Client: The target is Ypar5, from Pirellulaceae, possibly just one domain of it: MSIVDRHQACLDAEASGDRSAAWDALVAARQYLKQCDDADWAWLESSLDDPTRKWFVAAVFDRESLPRRLLSAMVRAAVLERNVSNNRAFIDPCLRTYGLDRVKPMVDEYLDSDVPGAQSGAKRLQYWLREPYKRRGTF

The starting design is an 82-residue minibinder: VNVWFPDVRVFVFGPLDNGGYNVEVESPRGDRVEAELVRDGDTATLTVRTPTAVYRLRIAPDDDPDDPRAEVLSREPSPAAQ

Here is the predicted structure of the unmutated complex.
């Protein structure tokens, strides 16, 4: 069993139209995180560069602790996400686990980056990097 | 770390660079729930209050530096619930 198998199970459950099965598959993927080997982590990291698979990773780490090895890739995914309504899915896992003081400098490095779309993305993310996150982090 | 009780879901993240923790709590039923974190060195005591119960957890660093551990210390009925 691998994280790739867990991703496929989520796709199959979603295609079935059974929302309970889709939720169960996602929960199973989150539980599998404790068993991930190096190949599994590499796949998750590379998936954050894929326009489709990145959403699986965002869903898996919604209210799950984000391992440090994925932090840079998750920040990059947040920066490169063009839709301001969607970039929160990638930056919130970073902020939850590491806090504003750690994450904001990582995003700010993109403000003068030559990567296409990065400067605009870093500017869009400033909306979520304000003090309001502190108040939202205690629900 | 995630700890789910019948009336509340507790999510704890950290430790942060300052040694603190981020805590989120939610009621699956929409009840008002309260949480208080009191630090003691690199550990903390988390108290979560729901209409029916009071939970106390010890929060501490774990072998995984990016995911803290939680230990349930007690689970008591809320005073209003008896």

How does it sit on the target?

Consultant: The structures, and every verdict on whether a swap strengthens, weakens or maintains binding, are computed rather than measured. The binder's loop residue F13 lies against target R63, E64, S65 and R96. On its third strand, E24 forms salt bridges with target R63 and R96, and E26 with R63. Binder loop residues L16, D17, D66 and D67 extend the interface to target S65, P67, R68, Y98 and R102.

Client: What happens with F to L at position 13 of the binder, replacing that ring against target R63, E64, S65 and R96?

Consultant: The mutant ranks far worse than the start, and no reliable bound pose emerges. Leucine is still hydrophobic, but probably lacks the reach and flat face to cover this patch.

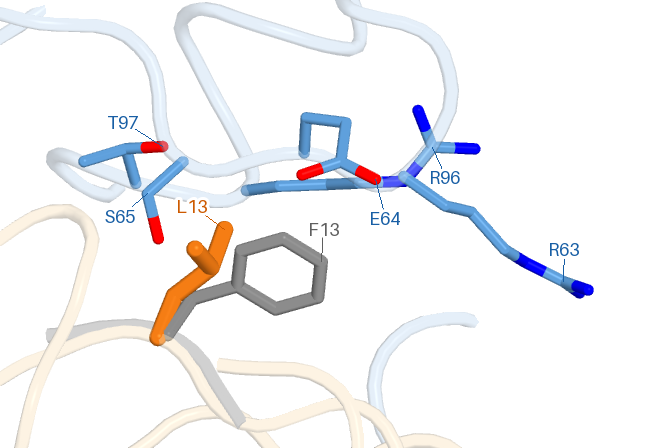
F to L at position 13, overlaid on the earlier pose near target R63, E64, S65 and R96, with the old side chain gray, the new orange and target residues blue. Dashes in these pictures mark polar contacts in a single prediction; the text goes by what most predictions agree on, which may be fewer bonds.

Client: Take F to Y at position 11, V to L at position 12, G to A at position 14 and L to A at position 16.

Consultant: Binder F11, on the second strand, rests on target R63, and L16 on target Y98; V12 and G14 only graze target S65 and T97, respectively. Predicted affinity decreases sharply, and the binder's placement becomes uncertain. No single swap can be blamed.

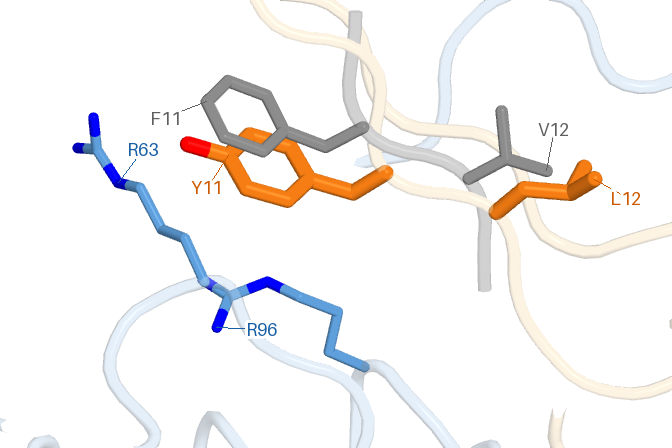
F to Y at position 11 and V to L at position 12, with target R63 and R96.

Client: And F to Y at position 11, G to N at position 14, E to D at position 26 and D to E at position 66?

Consultant: Binder F11 and E26 engage target R63, G14 skims target T97, and D66 touches target P67 while hydrogen-bonding to Y98 and the R68 backbone. This is expected to be a much weaker binder, with no dependable pose. Both acids keep their charge but change length, which may matter, though the other swaps could be responsible.

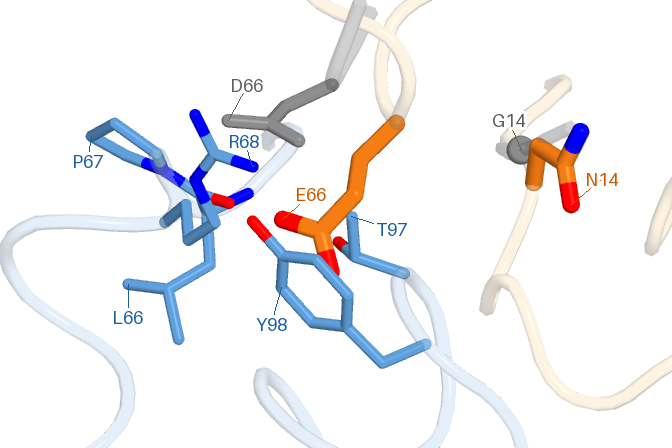
D to E at position 66 and G to N at position 14, overlaid near target P67, R68, T97 and Y98.

Client: What about L to F at position 16, N to S at position 22, E to A at position 26 and D to A at position 66?

Consultant: Binder L16 and D66 meet target Y98, N22 hydrogen-bonds to the target's R96 backbone, and E26 pairs with target R63. The mutant badly underperforms in silico and finds no settled position. Removing several polar contacts together is a plausible cause.

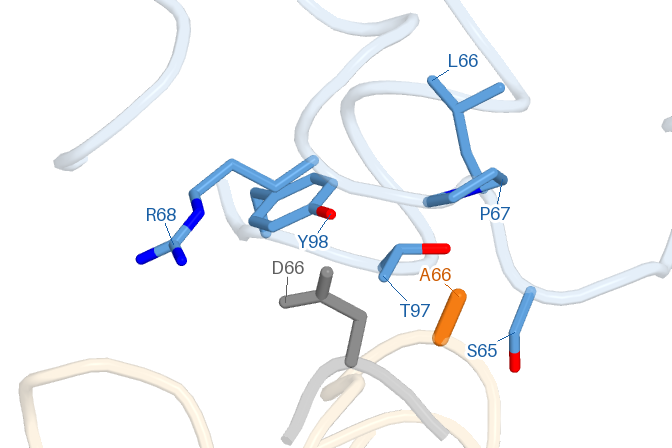
D to A at position 66, overlaid near target P67, R68 and Y98.

Client: How does L to E at position 16 fare?

Consultant: The leucine leans on target Y98. The swap is predicted to be highly damaging, leaving no trustworthy pose. A charged carboxylate may be costly to pull out of water beside that ring, especially with binder D17 and D66 nearby.

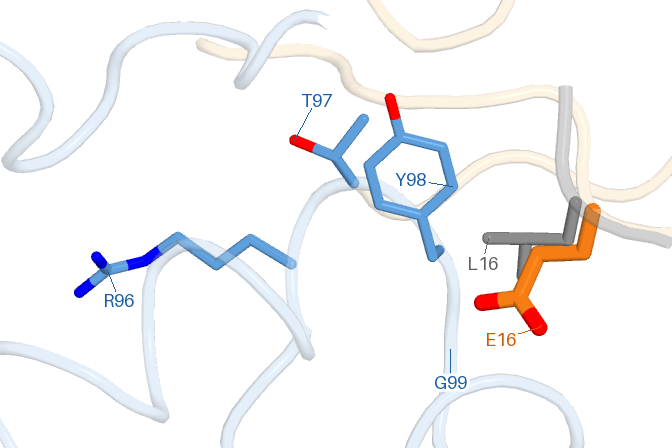
L to E at position 16, overlaid near target T97, Y98 and G99.

Client: Consider D to E at position 17, V to L at position 25, E to R at position 26 and D to E at position 66.

Consultant: Binder D17 and E26 form salt bridges with target R102 and R63, respectively; D66 meets target P67, R68 and Y98, and V25 has no steady partner. The combination ranks far worse and cannot be placed reliably. Arginine at position 26 could repel target R63, but that effect is not isolated.

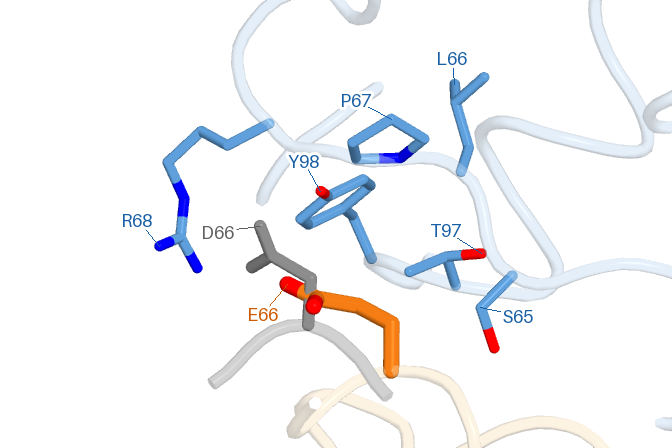
D to E at position 66, with target P67, R68 and Y98.

Client: What does E to Y at position 24 do?

Consultant: That glutamate bridges target R63 and R96. Predicted affinity decreases steeply, with no convincing complex. Tyrosine can stack against arginine, but it probably cannot replace the negative charge here, and its bulk may not fit.

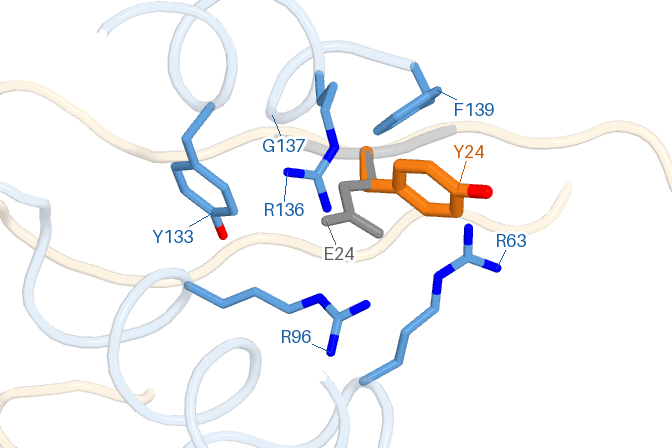
E to Y at position 24, overlaid near target R63, R96 and Y133.

Client: How about N to Q at position 2, F to S at position 11, E to N at position 24 and L to V at position 73?

Consultant: Binder N2 hydrogen-bonds to target E64, F11 touches target R63, and E24 pairs with target R63 and R96; L73 makes no lasting contact. A much weaker binder is expected, and its pose is unresolved. Losing the charge at position 24 is again a reasonable suspect.

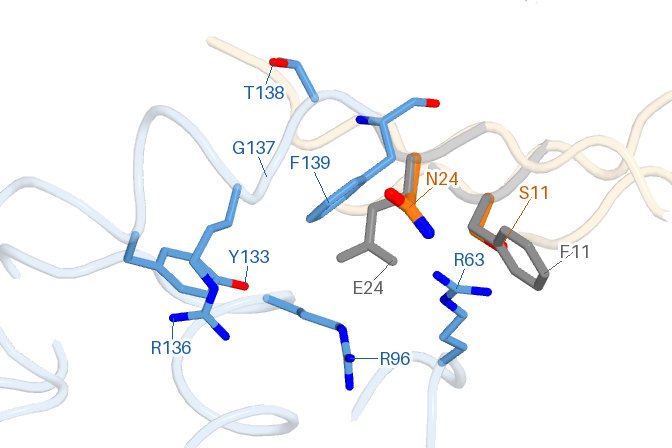
E to N at position 24 and F to S at position 11, overlaid near target R63 and R96.

Client: And V to I at position 23, E to L at position 24, E to M at position 26 and D to E at position 66?

Consultant: Binder V23 makes backbone hydrogen bonds with target G137 and F139, E24 and E26 hold the target arginines, and D66 sits by target P67, R68 and Y98. This mutant ranks far worse, without a credible pose. Hydrophobic replacements for both glutamates likely leave those arginines without countercharges.

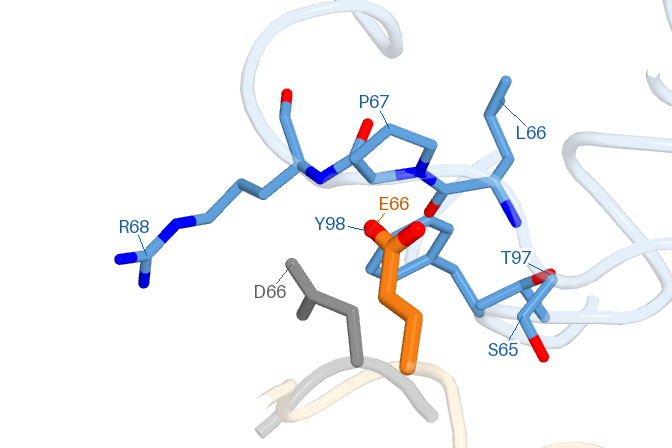
D to E at position 66, overlaid near target P67, R68 and Y98.

Client: What about F to S at position 11 alone?

Consultant: The ring lies against target R63. The swap is predicted to be tolerated, ranking about level, so the start remains the working design. Serine hydrogen-bonds to R63, perhaps compensating for the lost packing. Binder E24 gains a hydrogen bond to target Y133, while binder R9 touches target R63 despite their like charges.

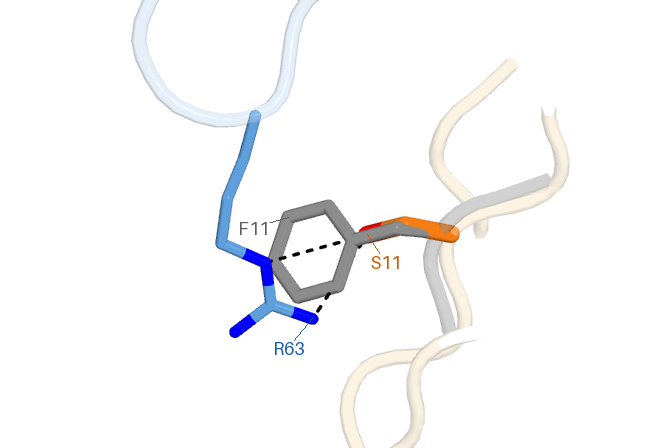
F to S at position 11, with target R63.

Client: Take F to Y at position 11, D to E at position 17, E to Q at position 26 and D to Y at position 67.

Consultant: Binder F11 and E26 contact target R63, D17 pairs with target R102, and D67 hydrogen-bonds to target S65. The mutant underperforms severely in silico, with no clear docking arrangement. Neutralizing position 26 or enlarging position 67 might contribute.

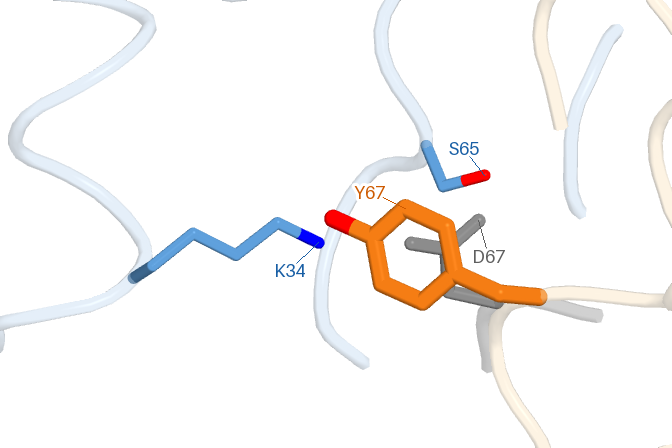
D to Y at position 67, with target K34 and S65.

Client: What happens with G to I at position 14?

Consultant: This loop glycine only brushes target T97. Predicted affinity decreases greatly, and no firm pose remains. Such a faint contact does not explain it; the loop may need glycine's backbone freedom, or lack room for a branched side chain.

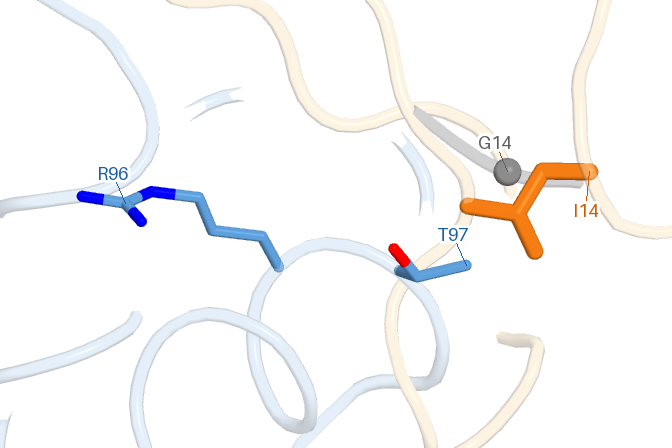
G to I at position 14, overlaid near target R96 and T97.

Client: Consider F to H at position 11, L to V at position 16, E to W at position 24 and D to Y at position 67.

Consultant: On the target, the old residues respectively contact R63, Y98, the R63 and R96 pair, and S65. The set is predicted to be very damaging, and the binder cannot be positioned with confidence. Tryptophan at position 24 may share tyrosine's problem, although the other swaps cloud the comparison.

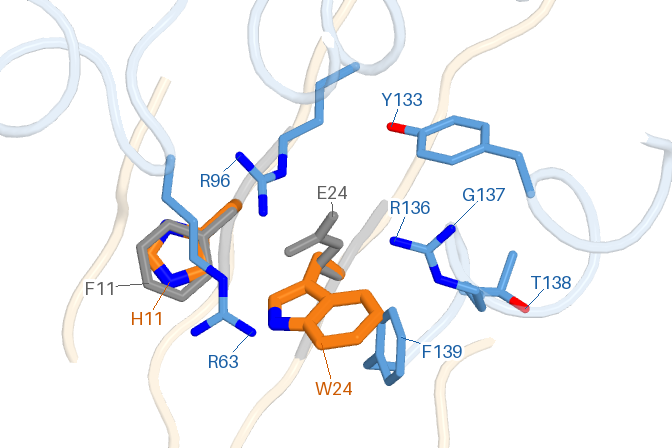
E to W at position 24 and F to H at position 11, overlaid near target R63, R96 and Y133.

Client: How about F to R at position 13, V to T at position 25, D to N at position 67 and P to D at position 68?

Consultant: Binder F13 covers target R63, E64, S65 and R96, and D67 bonds to target S65; binder V25 and P68 lack steady contacts. The mutant ranks worse. Its R13 instead meets target T97 and hydrogen-bonds to that backbone, N67 lets go of target S65, and D68 scarcely reaches it. Binder F11 shifts from target R63 to R96, E24 loses its bridge to target R63, and D66 its bond to the target's R68 backbone. The new contacts apparently do not repay those losses.

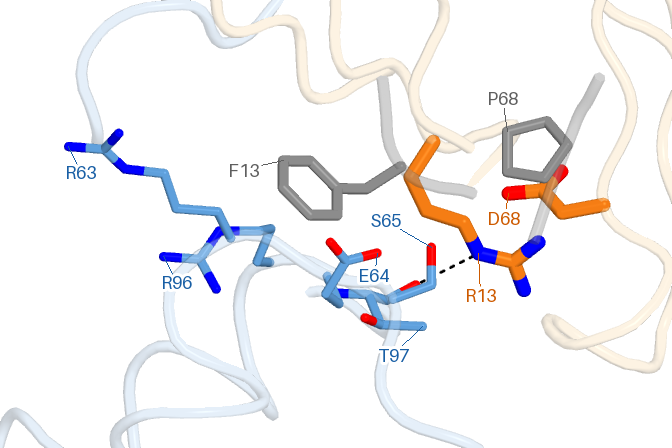
F to R at position 13 and P to D at position 68, with target R63, S65, R96 and T97.

Client: What does N to K at position 2 do?

Consultant: This first-strand asparagine hydrogen-bonds to target E64. Predicted affinity increases, and the mutant becomes the working design. Lysine forms a salt bridge with E64, so the gain likely comes from adding charge attraction to a previously neutral contact.

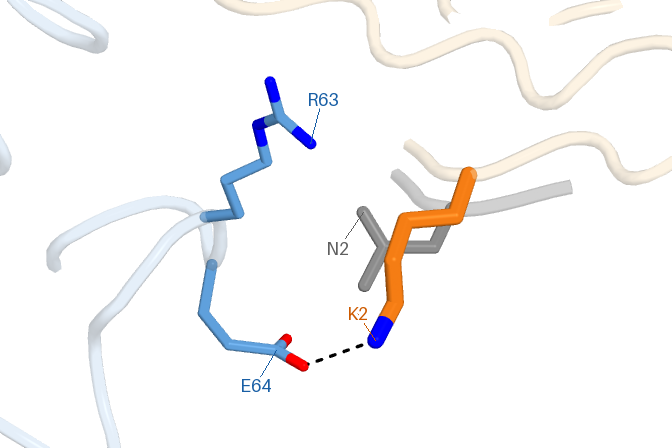
N to K at position 2, with target R63 and E64.

Client: From there, take K to E at position 2, E to K at position 34, D to N at position 66 and D to A at position 67.

Consultant: Binder K2 pairs with target E64, and E34 has no regular partner. D66 here forms a salt bridge with target R68 besides touching P67 and Y98, and D67 bonds to target S65. This is expected to be a far weaker binder than the working design, with no reliable pose. Repulsion from target E64 and loss of the loop's acids are both plausible causes.

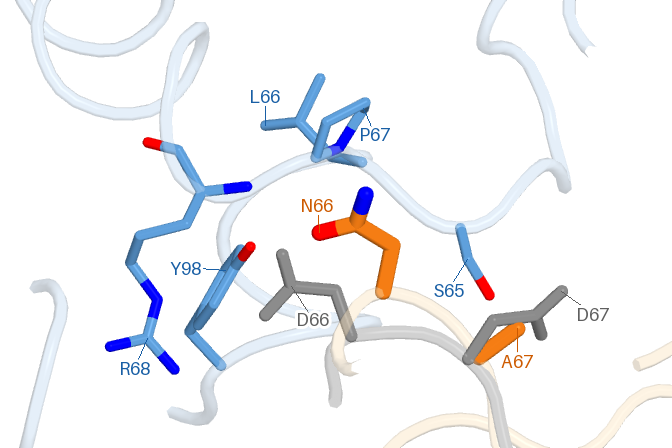
D to N at position 66 and D to A at position 67, overlaid near target S65, R68 and Y98.

Client: And F to Y at position 11 alone?

Consultant: The phenylalanine still rests on target R63. Predicted affinity is essentially unchanged, and the swap is not carried forward. Tyrosine keeps that packing, suggesting its hydroxyl adds little, while binder D17 stops packing against target R102.

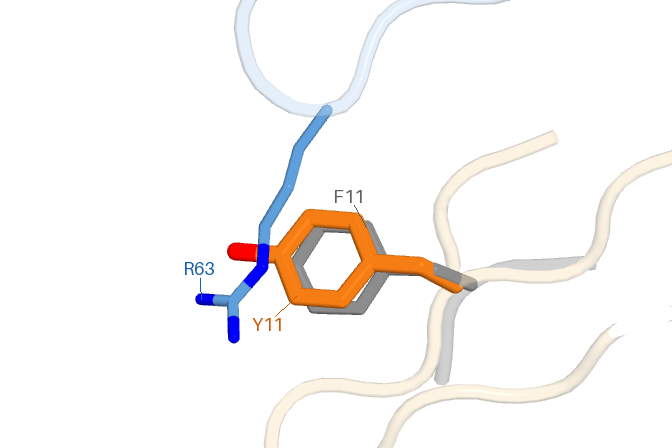
F to Y at position 11, with target R63.

Client: What about F to Y at position 13, L to Q at position 16, Y to H at position 21 and T to S at position 43?

Consultant: Binder F13 lies on target R63, E64, S65 and R96, and L16 on target Y98; Y21 and T43 make no steady contact. The combination is predicted to be advantageous and becomes the working design. Y13 contacts target R63, E64, R96 and now T97, while Q16 stays against target Y98. Binder G14 gains a backbone hydrogen bond to target S65, and D17 takes over the salt bridge to target R68 from D66, no longer packing on target R102. Binder K2 also nears the like-charged target R30. Keeping the ring while rearranging polar loop contacts may explain the gain, but no swap earns individual credit.

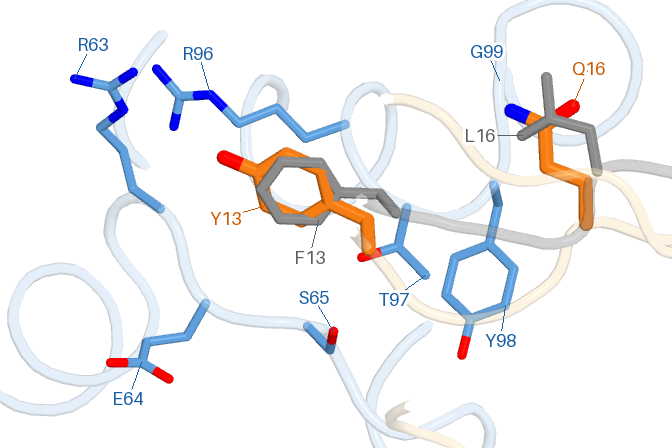
F to Y at position 13 and L to Q at position 16, with target R63, E64, R96, T97 and Y98.

Client: Which design is best overall?

Consultant: That one, which ranks far better than the start in the predictions. It carries K2, Y13, Q16, H21 and S43: VKVWFPDVRVFVYGPQDNGGHNVEVESPRGDRVEAELVRDGDSATLTVRTPTAVYRLRIAPDDDPDDPRAEVLSREPSPAAQ

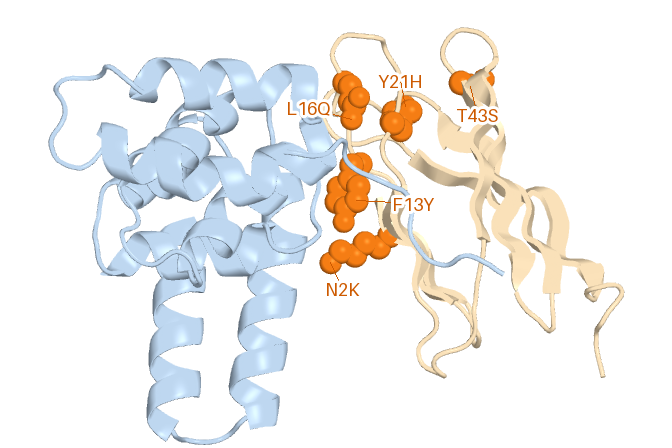
The final complex, with the target pale blue, the binder pale orange and side chains that differ from the start as orange spheres.

Client: So what does this target want from a binder?

Consultant: The predictions favor acids facing its arginines: binder E24 against target R63 and R96 and, with less direct evidence, E26 against target R63 and D17 against target R68. They favor an aromatic ring at position 13, glycine at 14, and lysine at 2 opposite target E64. Position 16 accommodates uncharged leucine or glutamine against target Y98, while position 11 accepts phenylalanine, tyrosine or serine. Binder N22, D66 and D67 seem worth keeping for their contacts with target R96, P67 and S65, though none is changed alone.

The predictions argue most clearly against leucine at 13, isoleucine at 14, glutamate at 16, and trading the acid at 24 for a bulky neutral side chain.